Side-chain requirements for a minibinder to an archaeal peptidase C39-like domain

The site considered here, on an archaeal peptidase C39-like domain-containing protein, places aromatic and aliphatic side chains close to charged ones. A binder must cover the nonpolar surface without stranding a charge away from water or a partner. The starting design is a 73-residue minibinder with two helices and an N-terminal loop. All structures and binding effects described below are computed rather than measured.

Target sequence: MKSELKYWNDIDTHYTQENNPQEQILYKEDGKGFLEFCGSTAAVSLLHARGNKVEIICPGAWKPQPEGVLGNFFHDPRNYAEFSRLNKSIDPKEYFNNRMLGFYPYAIKQVFGVESIVEKKSVEDIDKLLSKNIGVMLWLKKPSHFIAVVKYDKEDNTIIYNDPWKKNYYPSGLKGTSGFNRKIKRIELEKNLNHYRILIGV

Starting binder: MYYYDPEDYSKEEYLELKKDFYEFMRLAEEAIEEEYEKDGDEEEYEEAMEELRRLRRRSERIFRRWEEYFASQ

Backbone model:
Amino acid sequence: MKSELKYWNDIDTHYTQENNPQEQILYKEDGKGFLEFCGSTAAVSLLHARGNKVEIICPGAWKPQPEGVLGNFFHDPRNYAEFSRLNKSIDPKEYFNNRMLGFYPYAIKQVFGVESIVEKKSVEDIDKLLSKNIGVMLWLKKPSHFIAVVKYDKEDNTIIYNDPWKKNYYPSGLKGTSGFNRKIKRIELEKNLNHYRILIGV
Amino acid sequence: MYYYDPEDYSKEEYLELKKDFYEFMRLAEEAIEEEYEKDGDEEEYEEAMEELRRLRRRSERIFRRWEEYFASQ
């Protein structure tokens, strides 16, 4: 049984956070708003790689840049106000207890209609998750950054991931690399992970 | 939905939205503090608080623009 997403090796499923037009980004700090889109871009890459139809279902959204739509969702205080209003009668920690990461399942559901969860884990059972076609977003510590895990090569103990950022955060230094299907030994990755992950398609 | 035009809102709707936004901020901070009390992970705590600070700063720029609009009515 292969530990990989359905379309893990299809470059057309890969998105980079730098592809959004500057005028589409609602709010920027120092003109660099796209630098905050790694989480939204990783999520869209995983939706495509697992074979979801990436269809924007929220009203009024500008459709050609789905990773930008989700990124702008995170920047809009109205969405946080609505989240708070909907959860007044429910223990807020049930939705938010994982350091803002609980908002990701809400956002992905609202924009794309796809279920996801946050777990206080990192690489545990990643081979089993991938064999079930479950998208795995991992959160790097340094720099603070999200990546889209698409395959685990058990024989080589290597994680294959799609990186929303074109720049290589690891010292491989591959010239011209797009961030598609980067490889890292599992043990090296584990040294740089926060203990939270987002599972898409659950 | 991704565009903020104060002309689309009454002042009362704006005040309720602002109230609900700050309630989100309060609950988020509380959750972050509670997770820190459980695990003592300073890096995750500081990262989460920095995210809240950025969200607050961005949102308050939007709120100032709306308040200028309502003051001009």

Each candidate is compared with the reference, the best design so far, which is initially the starting binder. Substituted residues always belong to the binder.

1. Changing Tyr4 to Pro in the N-terminal loop and Phe24 to Leu in helix 1 is expected to hurt severely. Tyr4 originally lies against target Asp76, Pro77 and Arg78 and makes hydrogen bonds there, while Phe24 meets target Tyr80, Phe83, Phe96 and Met100. The candidate cannot be placed reliably on the target. Proline may distort the loop, and leucine may underfill the aromatic patch.

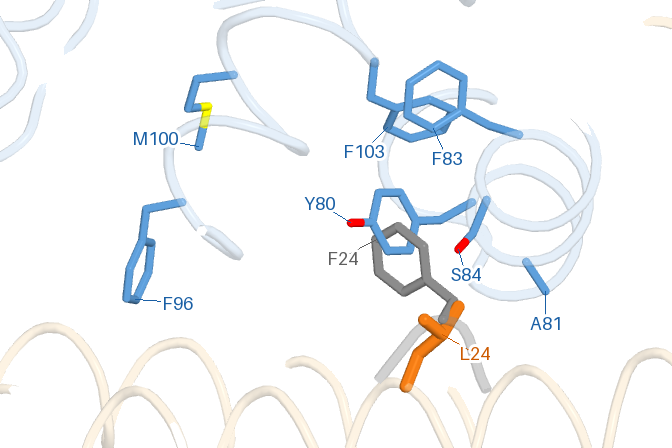
Phe24 to Leu near target Tyr80, Phe83, Phe96 and Met100, with the old side chain gray, the new one orange and target residues blue. Each close-up shows one of several predicted models, with close polar atoms joined by dashes; only those that persist from model to model count as bonds in the text.

2. Leu55 to Met and Arg57 to Lys, both in helix 2, are expected to hurt greatly. In the reference, Leu55 rests on target Tyr80 and Arg57 forms a salt bridge with target Glu29. Both substitutions are conservative, so these contacts do not readily explain why no dependable binding mode emerges.

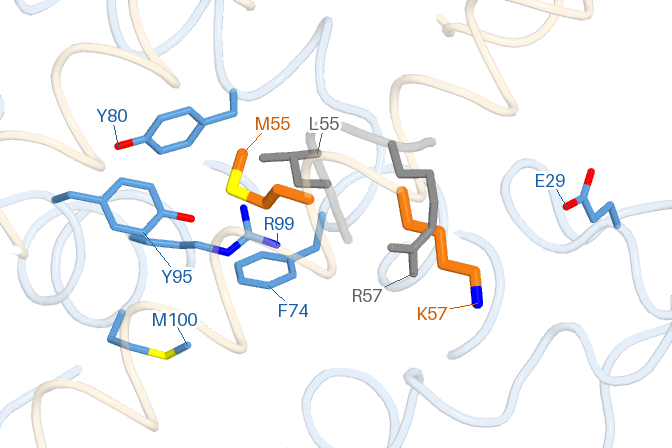
Leu55 to Met and Arg57 to Lys, with target Glu29, Tyr80 and Met100.

3. With Phe21 to Asn and Ala28 to Leu in helix 1, predicted binding is badly hurt. Phe21 covers target Pro77 and Tyr80, whereas Ala28 only grazes target Met100. The new arrangement is uncertain, but a small amide is probably a poor replacement for the ring, and leucine may crowd its surroundings.

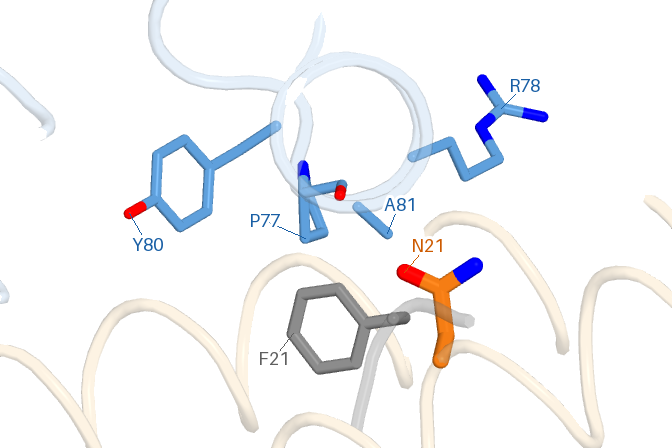
Phe21 to Asn beside target Pro77 and Tyr80.

4. Asp20 to Tyr, combined with Phe24 to Leu in the same helix, is expected to hurt considerably. Asp20 contacts target Ala81, pairs with target Lys88 and hydrogen-bonds through its backbone to target Ser84. Tyrosine cannot supply the charge, and position 24 again loses its ring. Either change could account for the lack of a well-defined complex.

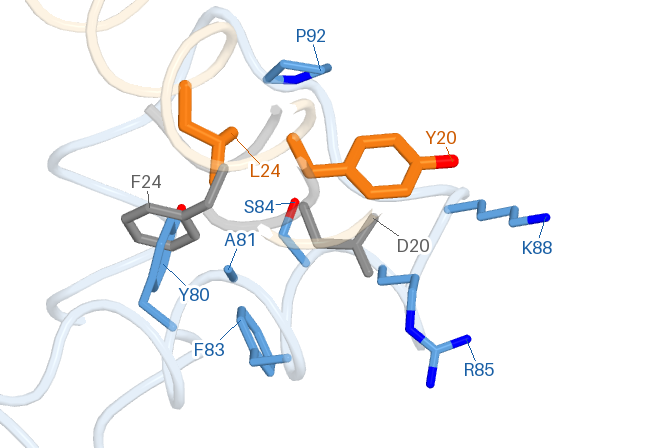
Asp20 to Tyr and Phe24 to Leu, with target Tyr80, Phe83, Ser84 and Lys88.

5. The helix 2 substitutions Arg54 to Phe and Phe63 to Tyr are expected to hurt substantially. Arg54 sits just within reach of target Glu36, and Phe63 lies against target Pro77. The candidate's position is unresolved. Removing a positive charge near an acid may be costly, as may adding a hydroxyl to a nonpolar contact.

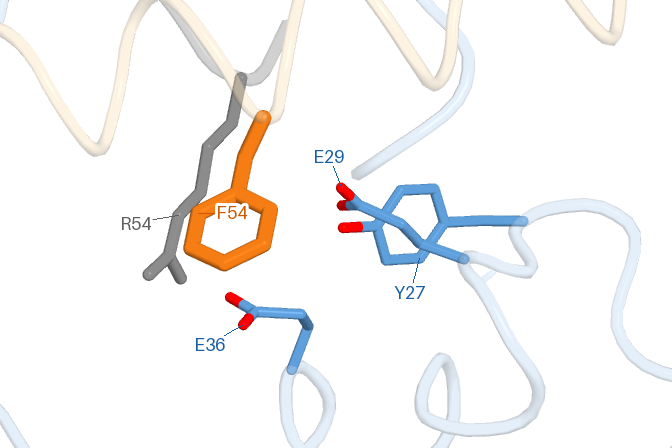
Arg54 to Phe near target Tyr27, Glu29 and Glu36.

6. Replacing Phe21 with Leu and Tyr36 with Gln in helix 1 is expected to hurt sharply, leaving no trustworthy model of the complex. Tyr36 has only marginal contact with target Arg99, so suspicion falls more on Phe21. Leucine is hydrophobic but lacks the flat face presented to target Pro77 and Tyr80.

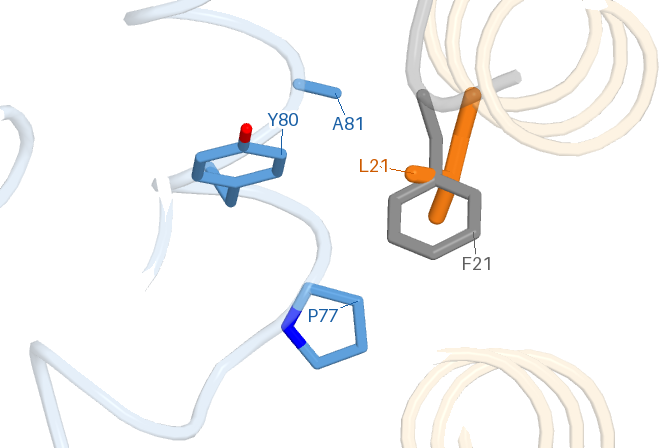
Phe21 to Leu with target Pro77, Tyr80 and Ala81.

7. Tyr2 to Glu in the loop, together with Ala28 to Arg in helix 1, is expected to hurt a great deal. Tyr2 originally leans on target Leu26, and Ala28 lies near target Met100. Both substitutions bring charge toward nonpolar groups, and position 28 is again enlarged, though the binder's placement is too doubtful to show which matters.

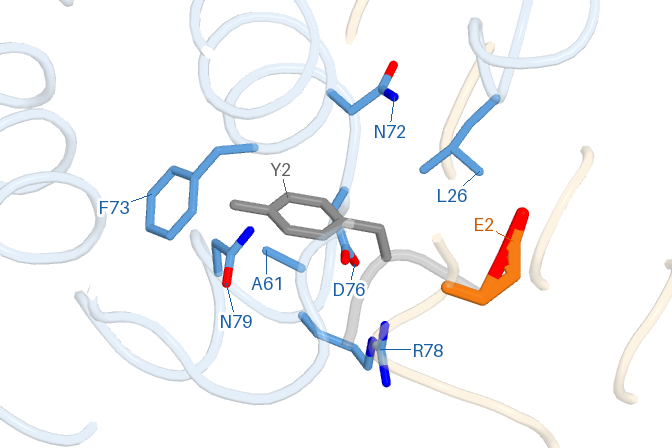
Tyr2 to Glu, overlaid on the earlier design's pose, near target Leu26, Asn72 and Asp76.

8. For Glu16 to Phe with Phe24 to Leu, both in helix 1, the expectation is that binding is severely hurt. Glu16 has no persistent target contact, and the candidate has no clear binding mode. Leu24 has now fared badly with three different partners, implicating the lost ring without isolating it.

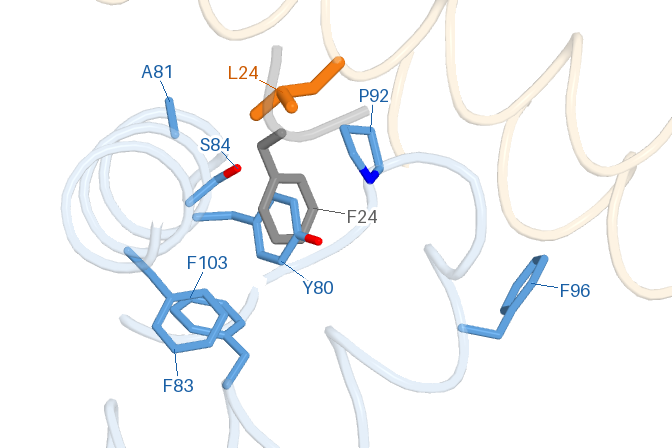
Phe24 to Leu among target Tyr80, Phe83, Phe96 and Phe103.

9. Tyr22 to Asn in helix 1 and Ala48 to Gly in helix 2 are expected to hurt. Position 22 makes no lasting target contact in either form, but glycine weakens the contact of position 48 with target Arg99. Binder Asp20 and Glu35 lose their salt bridges to target Lys88 and Lys120, and binder Glu44 loses its hydrogen bond to target His195. Glycine may loosen the helix, which would fit these scattered losses.

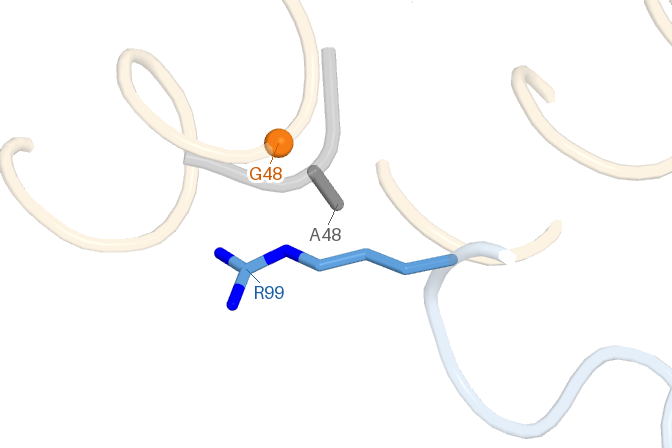
Ala48 to Gly beside target Arg99.

10. Leu27 to Asn in helix 1 and Glu44 to Leu in helix 2 are expected to help. Asn27 keeps the contact with target Pro92 and also reaches target Phe96. Leu44 gives up the glutamate's salt bridge to target Arg99 and hydrogen bond to the target His195 backbone, but now lies against target Trp139 as well as Tyr196. Elsewhere, binder Tyr4 gains target Leu26 and binder Glu47 gains target Ser144, while binder Phe24 loses target Met100. Covering aromatic surface with leucine plausibly outweighs the lost polar bonds, although Asn27 may contribute. Both substitutions enter the reference.

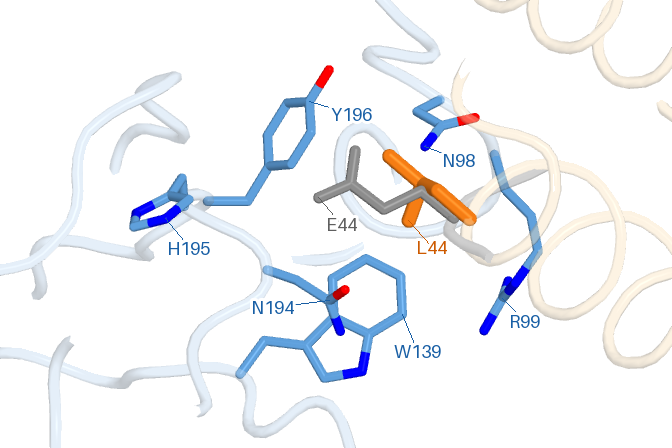
Glu44 to Leu with target Arg99, Trp139, His195 and Tyr196.

11. Phe21 to Met in helix 1 and Ser59 to Glu in helix 2 are expected to hurt heavily. Both original residues contact target Pro77, and without them the complex is poorly defined. Methionine, like asparagine and leucine before it, lacks a ring, while glutamate may force bulk and charge into a close contact.

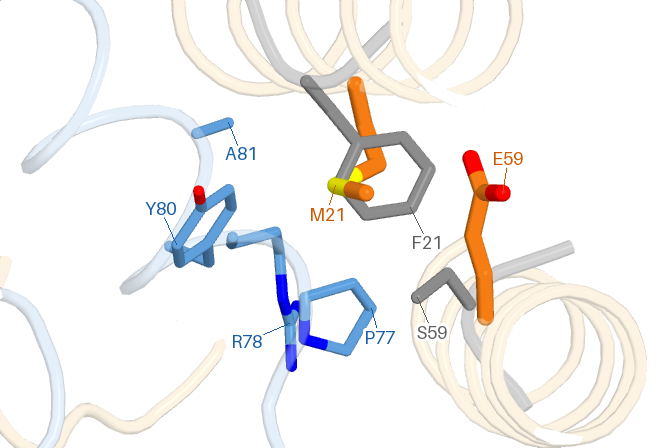
Phe21 to Met and Ser59 to Glu around target Pro77 and Tyr80.

12. Changing Tyr4 to Met in the loop and Glu30 to Leu in helix 1 is expected to help. In the current reference, Tyr4 contacts target Leu26, Tyr27, Asp76 and Pro77, whereas Met4 settles against target Arg78. Position 30 has no stable target contact before or after. Binder Phe24 regains target Met100, and binder Tyr3 loses its backbone hydrogen bond to target Arg78. These contacts do not clearly explain the gain, but position 4 evidently needs no ring. This candidate becomes the reference.

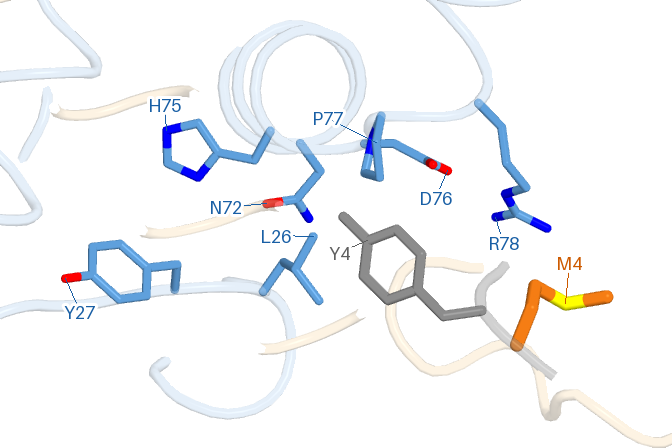
Tyr4 to Met near target Leu26, Asp76, Pro77 and Arg78.

13. The loop substitutions Tyr9 to Lys and Asp41 to Trp are expected to hurt markedly. Tyr9 hydrogen-bonds to target Arg78, while Asp41, between the helices, has no consistent target partner. No reliable placement is found. Lysine could be repelled by the arginine, or tryptophan could disturb the turn.

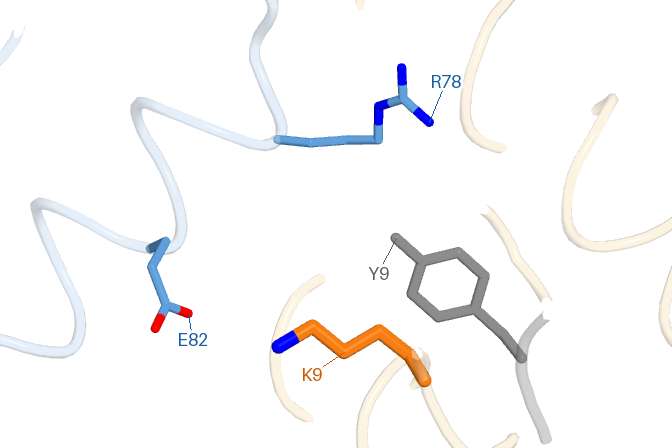
Tyr9 to Lys with target Arg78 and Glu82.

14. Phe24 to Trp and Asn27 to Arg, on successive turns of helix 1, are expected to hurt severely. Phe24 now contacts target Tyr80, Phe83, Phe96, Met100 and Phe103, and Asn27 meets target Pro92. The candidate's geometry is uncertain, but both replacements are larger and may not fit. Together with the leucine results, this suggests that size and shape both matter at position 24.

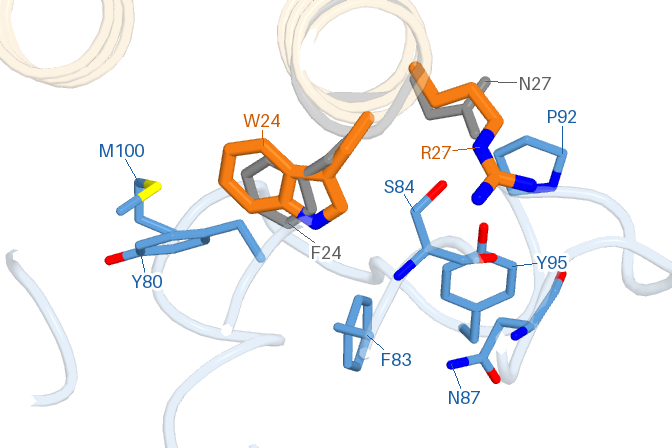
Phe24 to Trp and Asn27 to Arg, overlaid on the earlier design's pose, with target Tyr80, Phe83, Pro92 and Met100.

15. With Asp20 to Gly in helix 1 and Glu47 to Asp in helix 2, binding is expected to be hurt. Gly20 loses the salt bridge to target Lys88 and only skims target Tyr80, Ala81 and Ser84. Binder Leu17 parts from target Ala81, and binder Phe24 from target Met100 and Phe103. Asp47 trades a hydrogen bond to target Ser144 for one to target Asn194 while touching target Trp139 and Ser144, and binder Glu43 gains a salt bridge to target Lys141. The losses along helix 1 probably outweigh these gains.

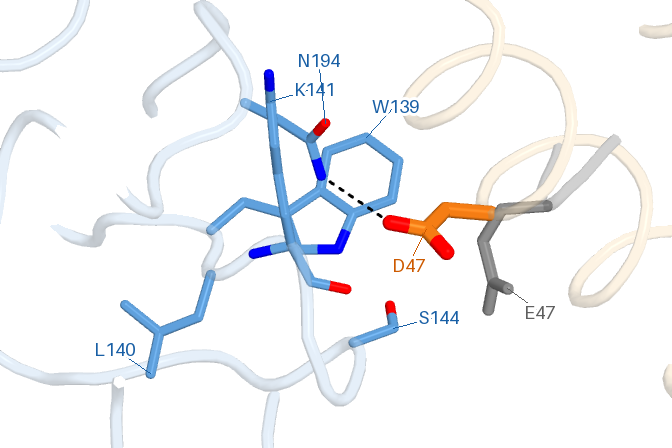
Glu47 to Asp with target Trp139, Ser144 and Asn194.

16. Tyr2 to Leu in the loop and Leu52 to Met in helix 2 are expected to make little difference, and the reference stands. Position 2 exchanges its contact with target Asn72 for a faint one with target Leu26. Met52 meets target Met100 as leucine does, suggesting that either nonpolar chain serves.

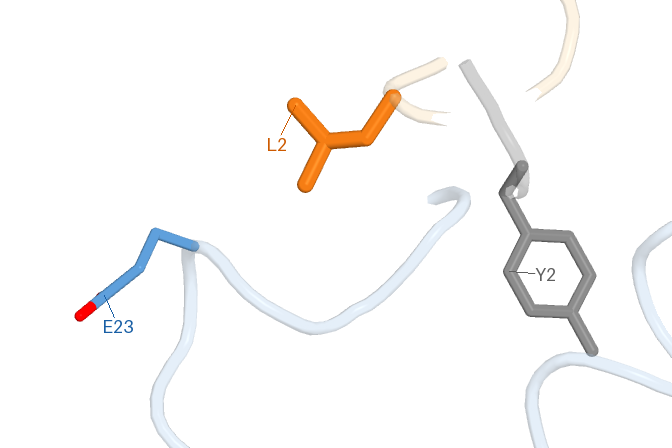
Tyr2 to Leu, with the old binder overlaid on the new pose and target Glu23 drawn.

17. Met1 to Gly and Tyr2 to Val, at the N-terminus, leave predicted binding essentially unchanged and are not retained. The backbone hydrogen bond from Met1 to target Arg78 and the contact of Tyr2 with target Asn72 give way to glancing contacts with target Gly60 and Leu26. Binder Met4 gains target Asp76. The tip therefore seems tolerant, which points toward Arg28, or the charge of Glu2, as the difficulty in candidate 7.

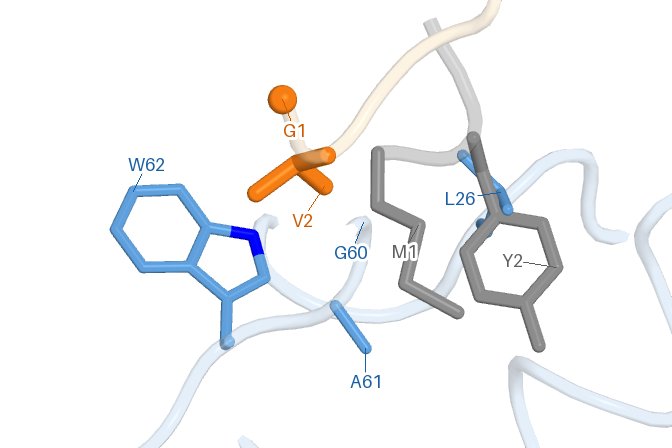
Met1 to Gly and Tyr2 to Val, with the old binder overlaid on the new pose, near target Leu26 and Gly60.

The best design overall is candidate 12, carrying Tyr4 to Met, Leu27 to Asn, Glu30 to Leu and Glu44 to Leu. Its interface is modelled with confidence, and it is predicted to bind far better than the starting design.

Final binder: MYYMDPEDYSKEEYLELKKDFYEFMRNAELAIEEEYEKDGDEELYEEAMEELRRLRRRSERIFRRWEEYFASQ

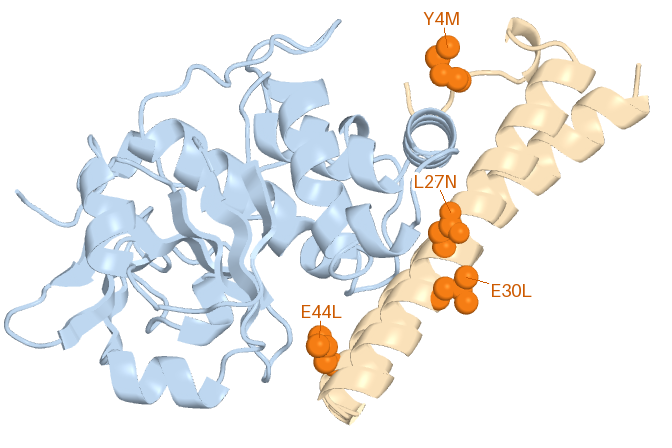
The final complex, with the target pale blue, the binder pale orange and side chains that differ from the start shown as orange spheres.

Because every candidate carries paired substitutions, preferences at single positions remain inferences. The predictions favor phenylalanine at binder position 21, over target Pro77 and Tyr80, and at position 24, in the patch around target Phe83, Phe96 and Met100. They also favor leucine at 44 against target Trp139 and Tyr196, and accept asparagine at 27, methionine at 4, and leucine or methionine at 52. Around these contacts, the favored design keeps binder Asp20 for target Lys88, binder Tyr9 for target Arg78, binder Leu55 for target Tyr80, and arginines at 54, 57 and 58 for target Glu29 and Glu36. The predictions weigh against replacing either helix 1 phenylalanine, enlarging Ala28, putting a charge at Ser59 or introducing glycine at helical positions 20 and 48.